The target was a DUF3244 domain-containing protein from Acanthoscelides obtectus.

Target sequence: MDLNKINEIAATGHTSKPKKNLYELPLNQYQTVFSLRIVQGRFGQVPLVELQNFIVFLPGRATEVIIENLENFTPGRYAIAYTGSEASSFEDNQVHHFKLKDLHE

Starting nanobody, numbered sequentially along the chain: QLQLVESGGGLVQAGGSLRLSCTASGFTGIMGWFRQGPGKEREFVASIITSVGKTYYADSVKGRFTISRDNAKNTLYLQMNSLKSEDTAVYYCATANELRPGRGSPEYYDYWGKGTRVTVSS

Modelled complex:
Amino acid sequence: MDLNKINEIAATGHTSKPKKNLYELPLNQYQTVFSLRIVQGRFGQVPLVELQNFIVFLPGRATEVIIENLENFTPGRYAIAYTGSEASSFEDNQVHHFKLKDLHE
Amino acid sequence: QLQLVESGGGLVQAGGSLRLSCTASGFTGIMGWFRQGPGKEREFVASIITSVGKTYYADSVKGRFTISRDNAKNTLYLQMNSLKSEDTAVYYCATANELRPGRGSPEYYDYWGKGTRVTVSS
């Protein structure tokens, strides 16, 4: 077994979890959030959450509020649920909703 | 290729003031100042989240240092007042594109300037 090659691959591969769309999450089922960050997306900054098995991008409209509260985040303390969608009044696009809760409350 | 250029360091008497500048050549999500004194680890001084202007300070500099940013010029400032000999250090500008908890830790910053030296004489 070539440990140098294994360690080299481990050091370069930092993308660990596959992406899932918010609307692909089970409706109204809370999942623990293990990390929260703001990343640069195609149309500006967007929130990114890490769940047990997936990473999920959150709607860009939540970005500023999440930024304002980012330093209050504790890994594993919060959970997120997809709570449904509705049609946009200005476009044919769906608006997807989510809810965060404090697992310690 | 993000580039960071610091300026404004120098020699100053205790009780005096200096203003450091740092210009970034590209997008930044958070900008901050770190410093490294003789024989010490690099330590957090102050940071600002570029989109909302929220600021953070190390306890050792609160009330004496002010971080600010000129969004149009993508330039970070550190106004240092009431300088003490303990403030003698190389000051580094640092940035990250992603925002995450733990902005006081050097490992969360992606880009670093070469530093500007501040010497506070008694």

All structures and binding changes were computed rather than measured, and reflect how a model rated each variant's predicted interface.

The first design carried T50V, in the nanobody's CDR2 loop, and was predicted to boost binding. Neither threonine nor valine kept a stable contact with the target, so the contacts did not explain the gain. The substitution exchanged a hydroxyl for a methyl group, which may have suited the loop's own packing. This design became the parent sequence, the one to be built on and compared against.

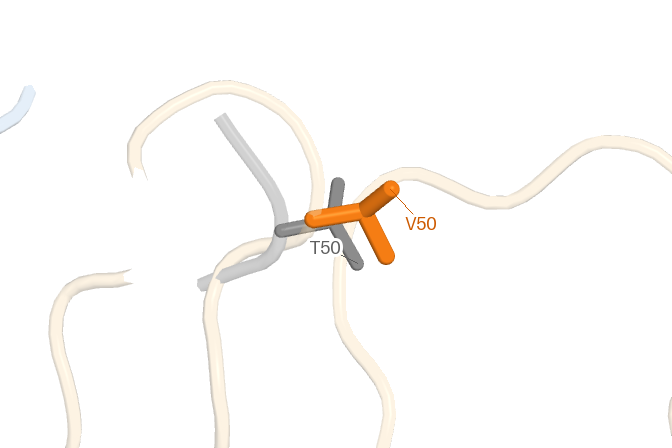
Close-up of T50V, with the old side chain gray and the new one orange; target residues, blue in close-ups, are too distant to appear here. Throughout, dashed lines are the polar contacts of just the one model drawn; the text follows the consensus of the predictions, so the two can differ.

L99V, in CDR3, came out behind in the prediction and was dropped. L99 had formed a hydrogen bond between its backbone and that of the target's I38, while its side chain rested against I38 and I67. Valine kept both interactions with I38 but met L70 instead of I67, and the binder's E98 gained packing against the target's R37. The shorter side chain probably spanned the gap between the target's strand and helix less well.

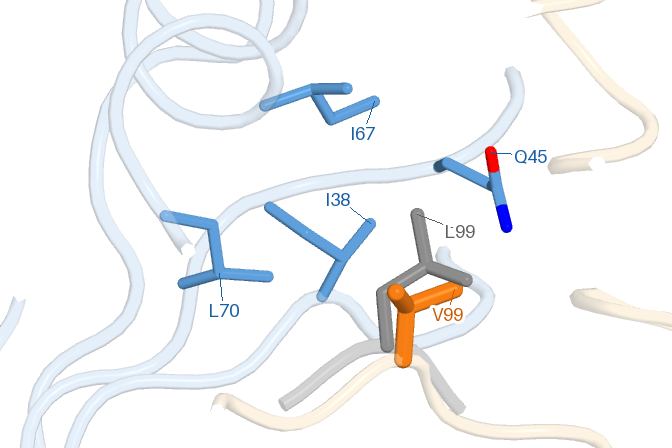
L99V with target residues I38, Q45, I67 and L70.

With V52I, in CDR2, predicted binding stayed about the same. Valine lay against E64 and I67 on the target's helix, and isoleucine touched the same residues. The extra carbon found no new partner, and the parent sequence kept V52.

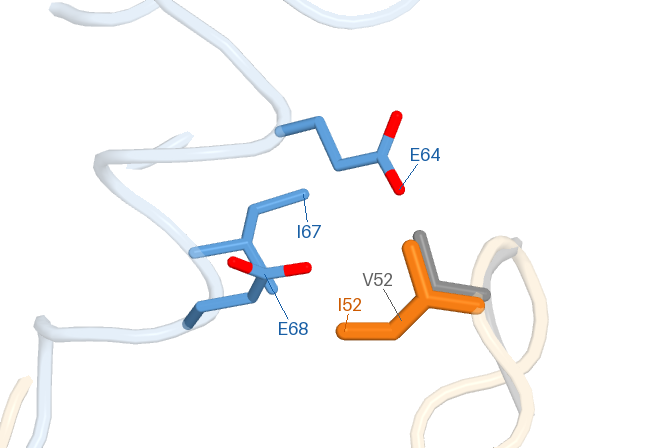
V52I beside the target's E64, I67 and E68.

The CDR3 substitution R103I was expected to help. In the parent sequence, arginine leaned on the target's E71 without forming a salt bridge. Isoleucine kept that packing and added a hydrogen bond from its backbone to E71, while the binder's Y56 also came into contact with E71. A compact, beta-branched residue may have held the backbone in a better position than flexible arginine did. The parent sequence now carried T50V/R103I.

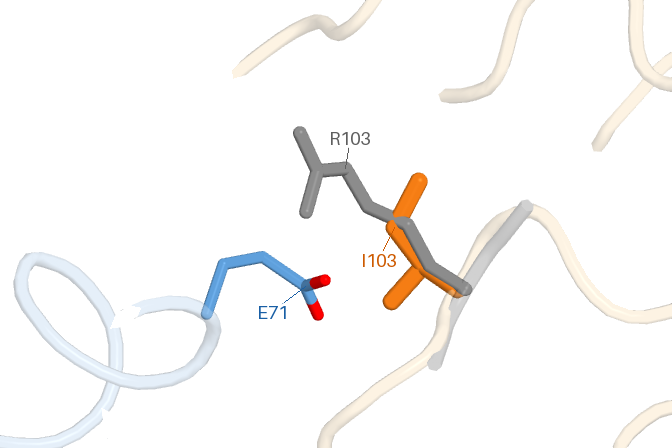
R103I next to the target's E71.

P101F, also in CDR3, was predicted to diminish binding sharply. Proline had nestled against the target's hydrophobic L70 and F73, whereas the phenylalanine variant could not be placed reliably, leaving its contacts unknown. Hydrophobicity alone was apparently insufficient: the aromatic ring may have been too large, or the loop may have needed proline's restricted backbone. P101 was retained.

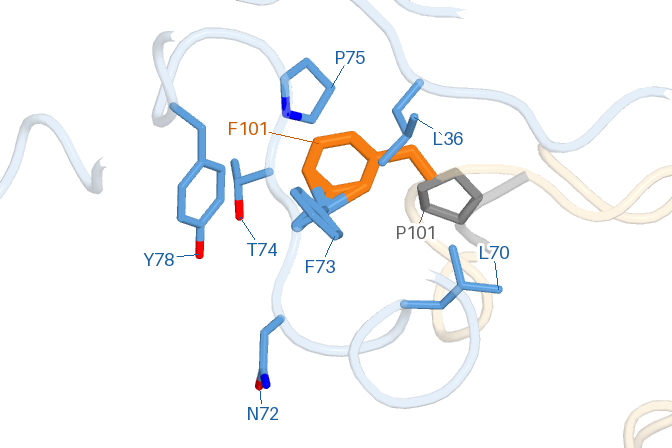
P101F among target residues including L36, L70, F73 and Y78.

In CDR1, G29L came out behind the parent sequence in the prediction and was not adopted. Glycine had only grazed the target's Q45, and leucine made fuller contact with both V39 and Q45. Elsewhere, however, the backbone hydrogen bond from the binder's I103 to the target's E71 disappeared. The added bulk may have shifted the nanobody enough to trade a useful bond for less useful packing.

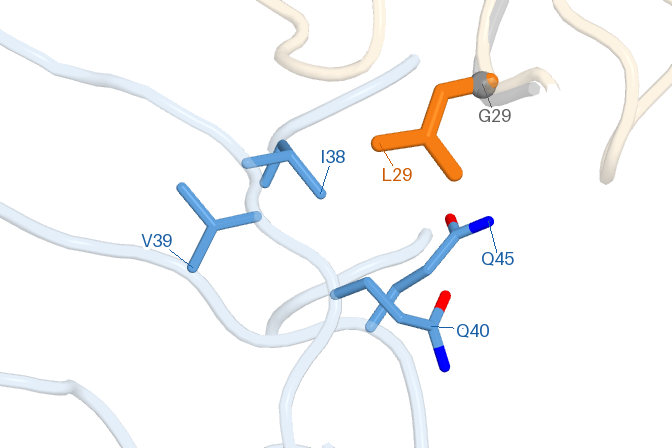
G29L with the target's I38, V39, Q40 and Q45.

The design with R100I, in CDR3, was expected to hurt binding greatly. R100 had made only glancing contacts with the target's L36, R37, L70 and E71, yet with isoleucine the model found no dependable binding arrangement. Such light contacts did not account for so large a loss. Arginine, which stayed in place, may have mattered for the shape of the loop.

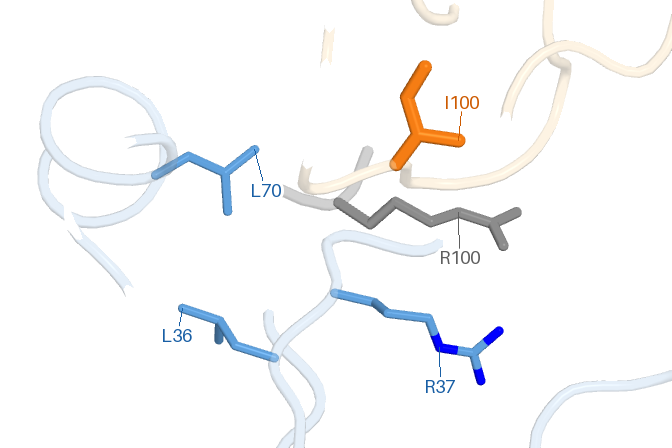
R100I laid onto the parent sequence's pose, with target residues L36, R37 and L70.

S51I, in CDR2, was predicted to diminish binding. The serine hydroxyl had formed a hydrogen bond with the target's Q45. Isoleucine, whose side chain cannot make such a bond, pressed against Q45 and I67 instead. The added nonpolar contact apparently did not repay the loss of a polar partner for the glutamine, and the parent sequence kept S51.

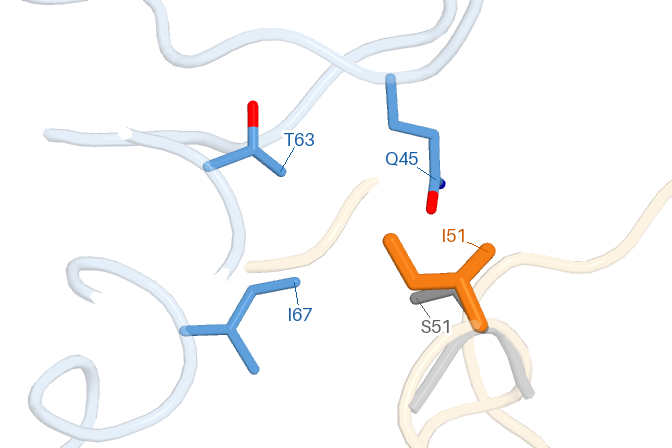
S51I near the target's Q45, T63 and I67.

P101D fell far behind in the prediction and was discarded. Where proline had sat against the target's L70 and F73, the aspartate variant gave no trustworthy structure of the complex. Burying a charge against those side chains would be costly. Since nonpolar phenylalanine had also fared badly, though, the likelier common cause was the loss of proline's compact shape and rigidity.

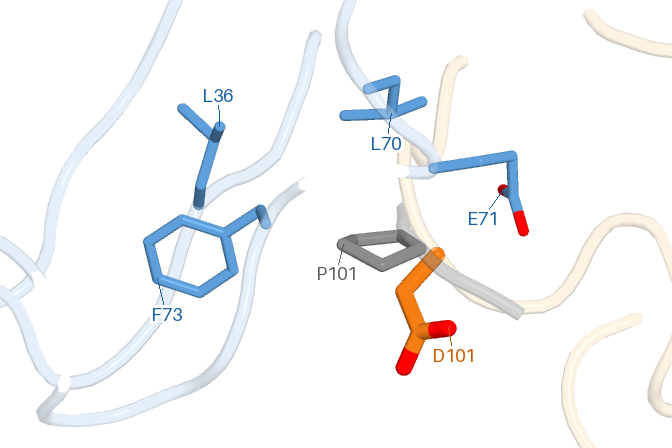
P101D superimposed on the parent sequence's pose, with the target's L36, L70, E71 and F73.

The next design, I103K, was expected to hurt. Lysine kept the packing against the target's E71 and formed a salt bridge with it, and the binder's K54 gained a hydrogen bond to the backbone of the target's E68. The backbone hydrogen bond from position 103 to E71, however, was lost. Isoleucine had now outperformed both arginine and lysine, suggesting that backbone placement counted for more here than pairing opposite charges. I103 remained.

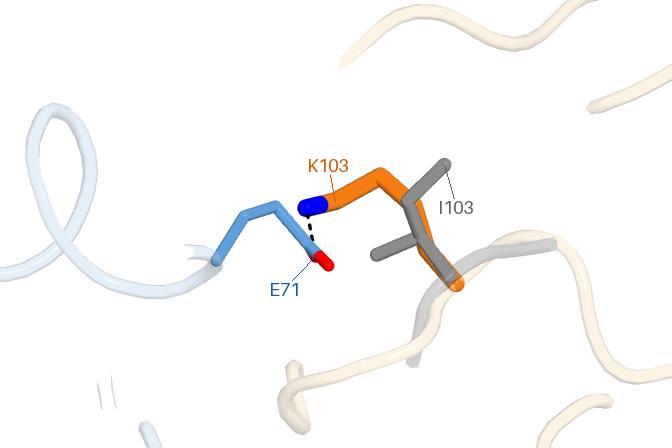
I103K alongside target residue E71.

For R100Y, the model predicted greatly diminished binding. Arginine's light touches on the target's L36, R37, L70 and E71 gave way to a complex too uncertain to interpret. An aromatic residue had thus served no better than a branched aliphatic one. Arginine's length, flexibility or charge may have been needed, but the contacts did not reveal which. The parent sequence was unchanged.

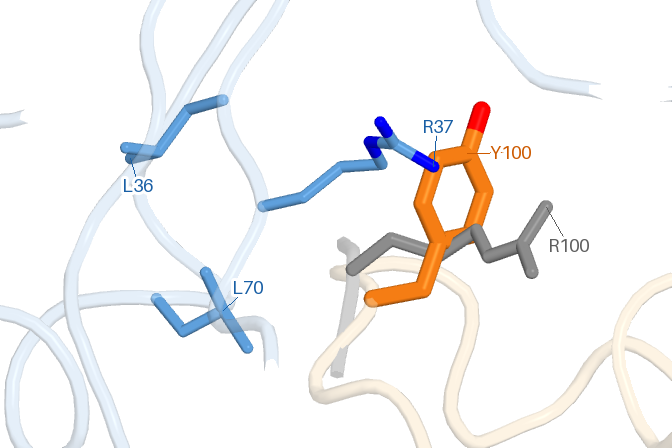
R100Y overlaid on the parent sequence's pose, near the target's L36, R37 and L70.

S51E came out far behind in the prediction and was set aside. Glutamate still touched the target's Q45, but it did not reproduce serine's hydrogen bond. Both replacements at this position were larger than serine and both lost that bond, which pointed to a need for a small hydrogen-bonding side chain. Placing a charge at the interface without a partner may have added to the penalty.

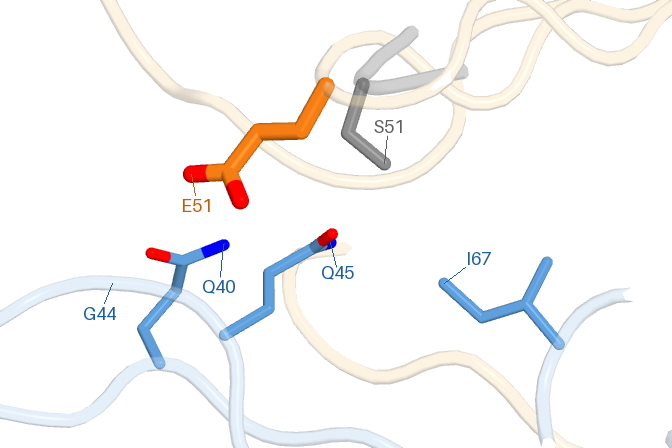
S51E with target residues Q40, G44, Q45 and I67.

The charge reversal E98K, in CDR3, was expected to hurt severely. E98 had formed a salt bridge with the target's R37 and rested against V39. With lysine, the nanobody's position on the target became uncertain. The simplest inference was that an attraction to R37 had been replaced by repulsion between positive charges. Glutamate was kept.

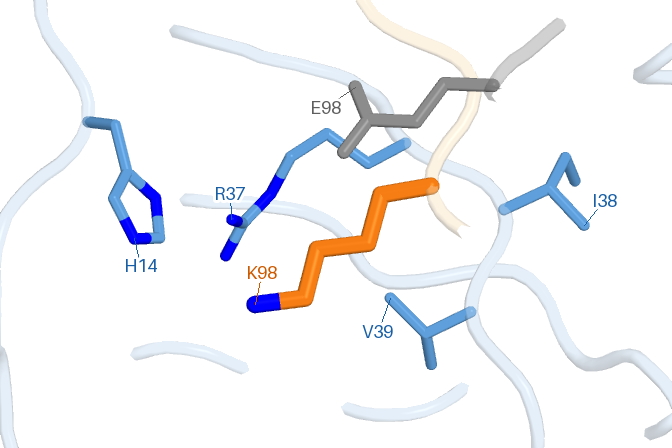
E98K with the target's H14, R37, I38 and V39.

L99Y was predicted to diminish binding by a wide margin. Leucine had combined a backbone hydrogen bond to the target's I38 with packing against I38 and I67, and no reliable contacts could be assigned to tyrosine. Its rigid ring and hydroxyl may have been hard to fit between these aliphatic residues. Together with the valine result, this suggested a space closely matched to leucine, which stayed in the parent sequence.

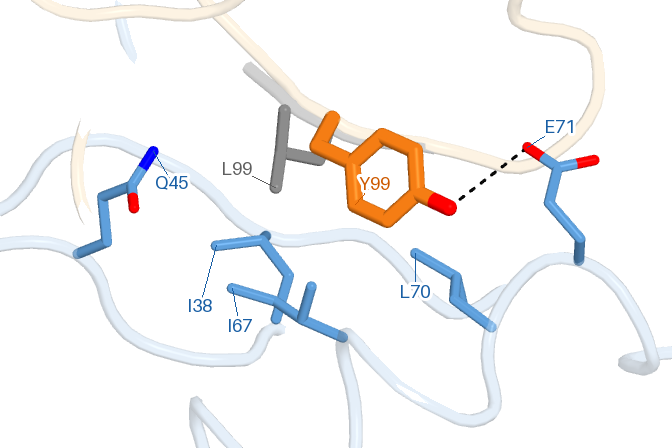
L99Y among target residues I38, Q45, I67, L70 and E71.

Farther along CDR3, Y108N came out ahead in the prediction. Neither tyrosine nor asparagine made lasting contact with the target, so no direct interaction explained the improvement. The smaller polar residue may have changed how the loop settled against the body of the nanobody. The substitution was carried forward, giving a parent sequence with T50V/R103I/Y108N.

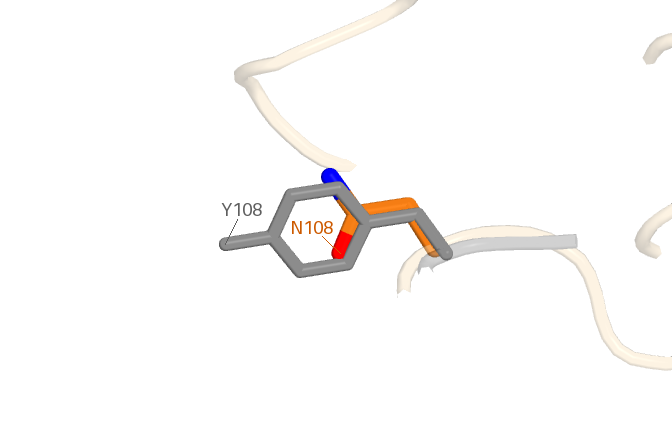
Close-up of Y108N, with no target residue near enough to be drawn.

On this background, L99K was expected to hurt binding badly. Leucine had still held its backbone bond to the target's I38 and its packing with I38 and I67, but the lysine variant had no convincing placement. A charged amino group was probably ill suited to those hydrophobic surroundings. Leucine was retained, having outperformed a smaller, an aromatic and a charged replacement.

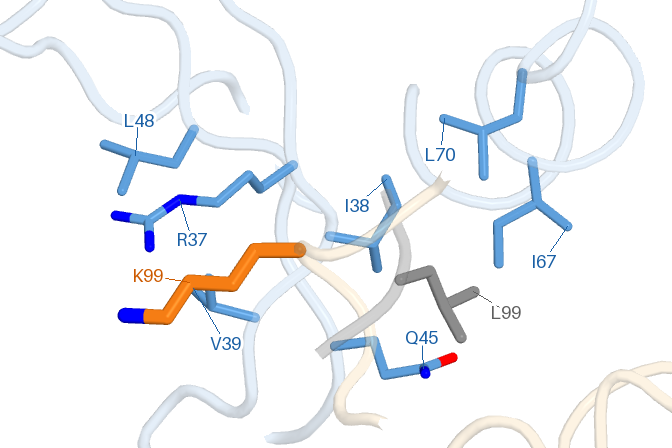
L99K laid onto the parent sequence's pose, with target residues including I38, L48, I67 and L70.

G29L was tried again, now alongside Y108N, and left predicted binding essentially unchanged. As before, leucine replaced glycine's faint contact with the target's Q45 by packing against V39 and Q45. This time the binder's I103 did not lose its hydrogen bond to the target's E71, and the binder's E98 gained packing against the target's R37. Those differences may explain why the same substitution was harmful in one background and neutral in another. It offered no advantage, so G29 stayed.

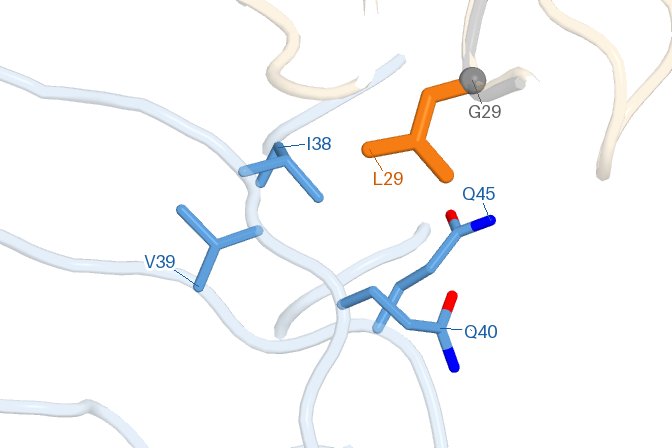
G29L in the Y108N background, beside the target's I38, V39, Q40 and Q45.

The best design overall carried T50V/R103I/Y108N. It came out far ahead of the starting nanobody in the prediction, and its interface was modelled with confidence.

Final sequence: QLQLVESGGGLVQAGGSLRLSCTASGFTGIMGWFRQGPGKEREFVASIIVSVGKTYYADSVKGRFTISRDNAKNTLYLQMNSLKSEDTAVYYCATANELRPGIGSPENYDYWGKGTRVTVSS

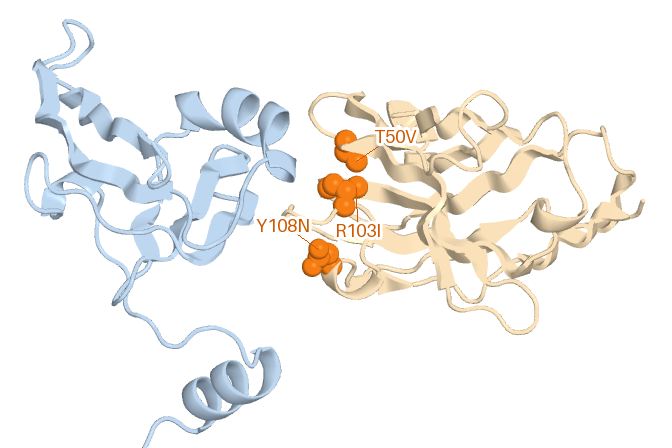
The whole final complex, with the target pale blue, the binder pale orange and the side chains changed by T50V/R103I/Y108N shown as orange spheres.

Against this target, the predictions favored a binder whose CDR3 residues 98 to 103 bridged the strand around R37 and I38 and the helix running through I67, L70 and E71. Position 98 called for a negative side chain, glutamate, to pair with the target's R37. Position 99 called for leucine, bonded through its backbone to the target's I38 and fitted between I38 and I67. Arginine was preferred at 100, even though in the final model it lay against the target's like-charged R37. Proline at 101 covered the target's L70 and F73. The backbones of G102 and I103 both formed hydrogen bonds to the target's E71, and isoleucine at 103 was favored over long, positive side chains.

Around that core, the predictions favored a small serine at 51 to bond with the target's Q45. In the final model, the binder's I49, K54 and Y56 also met the target's I67, E68 and E71, respectively, although no substitution tested them. Valine at 50 and asparagine at 108 were expected to help without steady target contact, whereas extra hydrophobic bulk at 29 or 52 brought no predicted gain. The changes the predictions most strongly disfavored were a positive charge at 98, an aromatic or charged residue at 99, glutamate at 51, and every replacement tried for R100 or P101.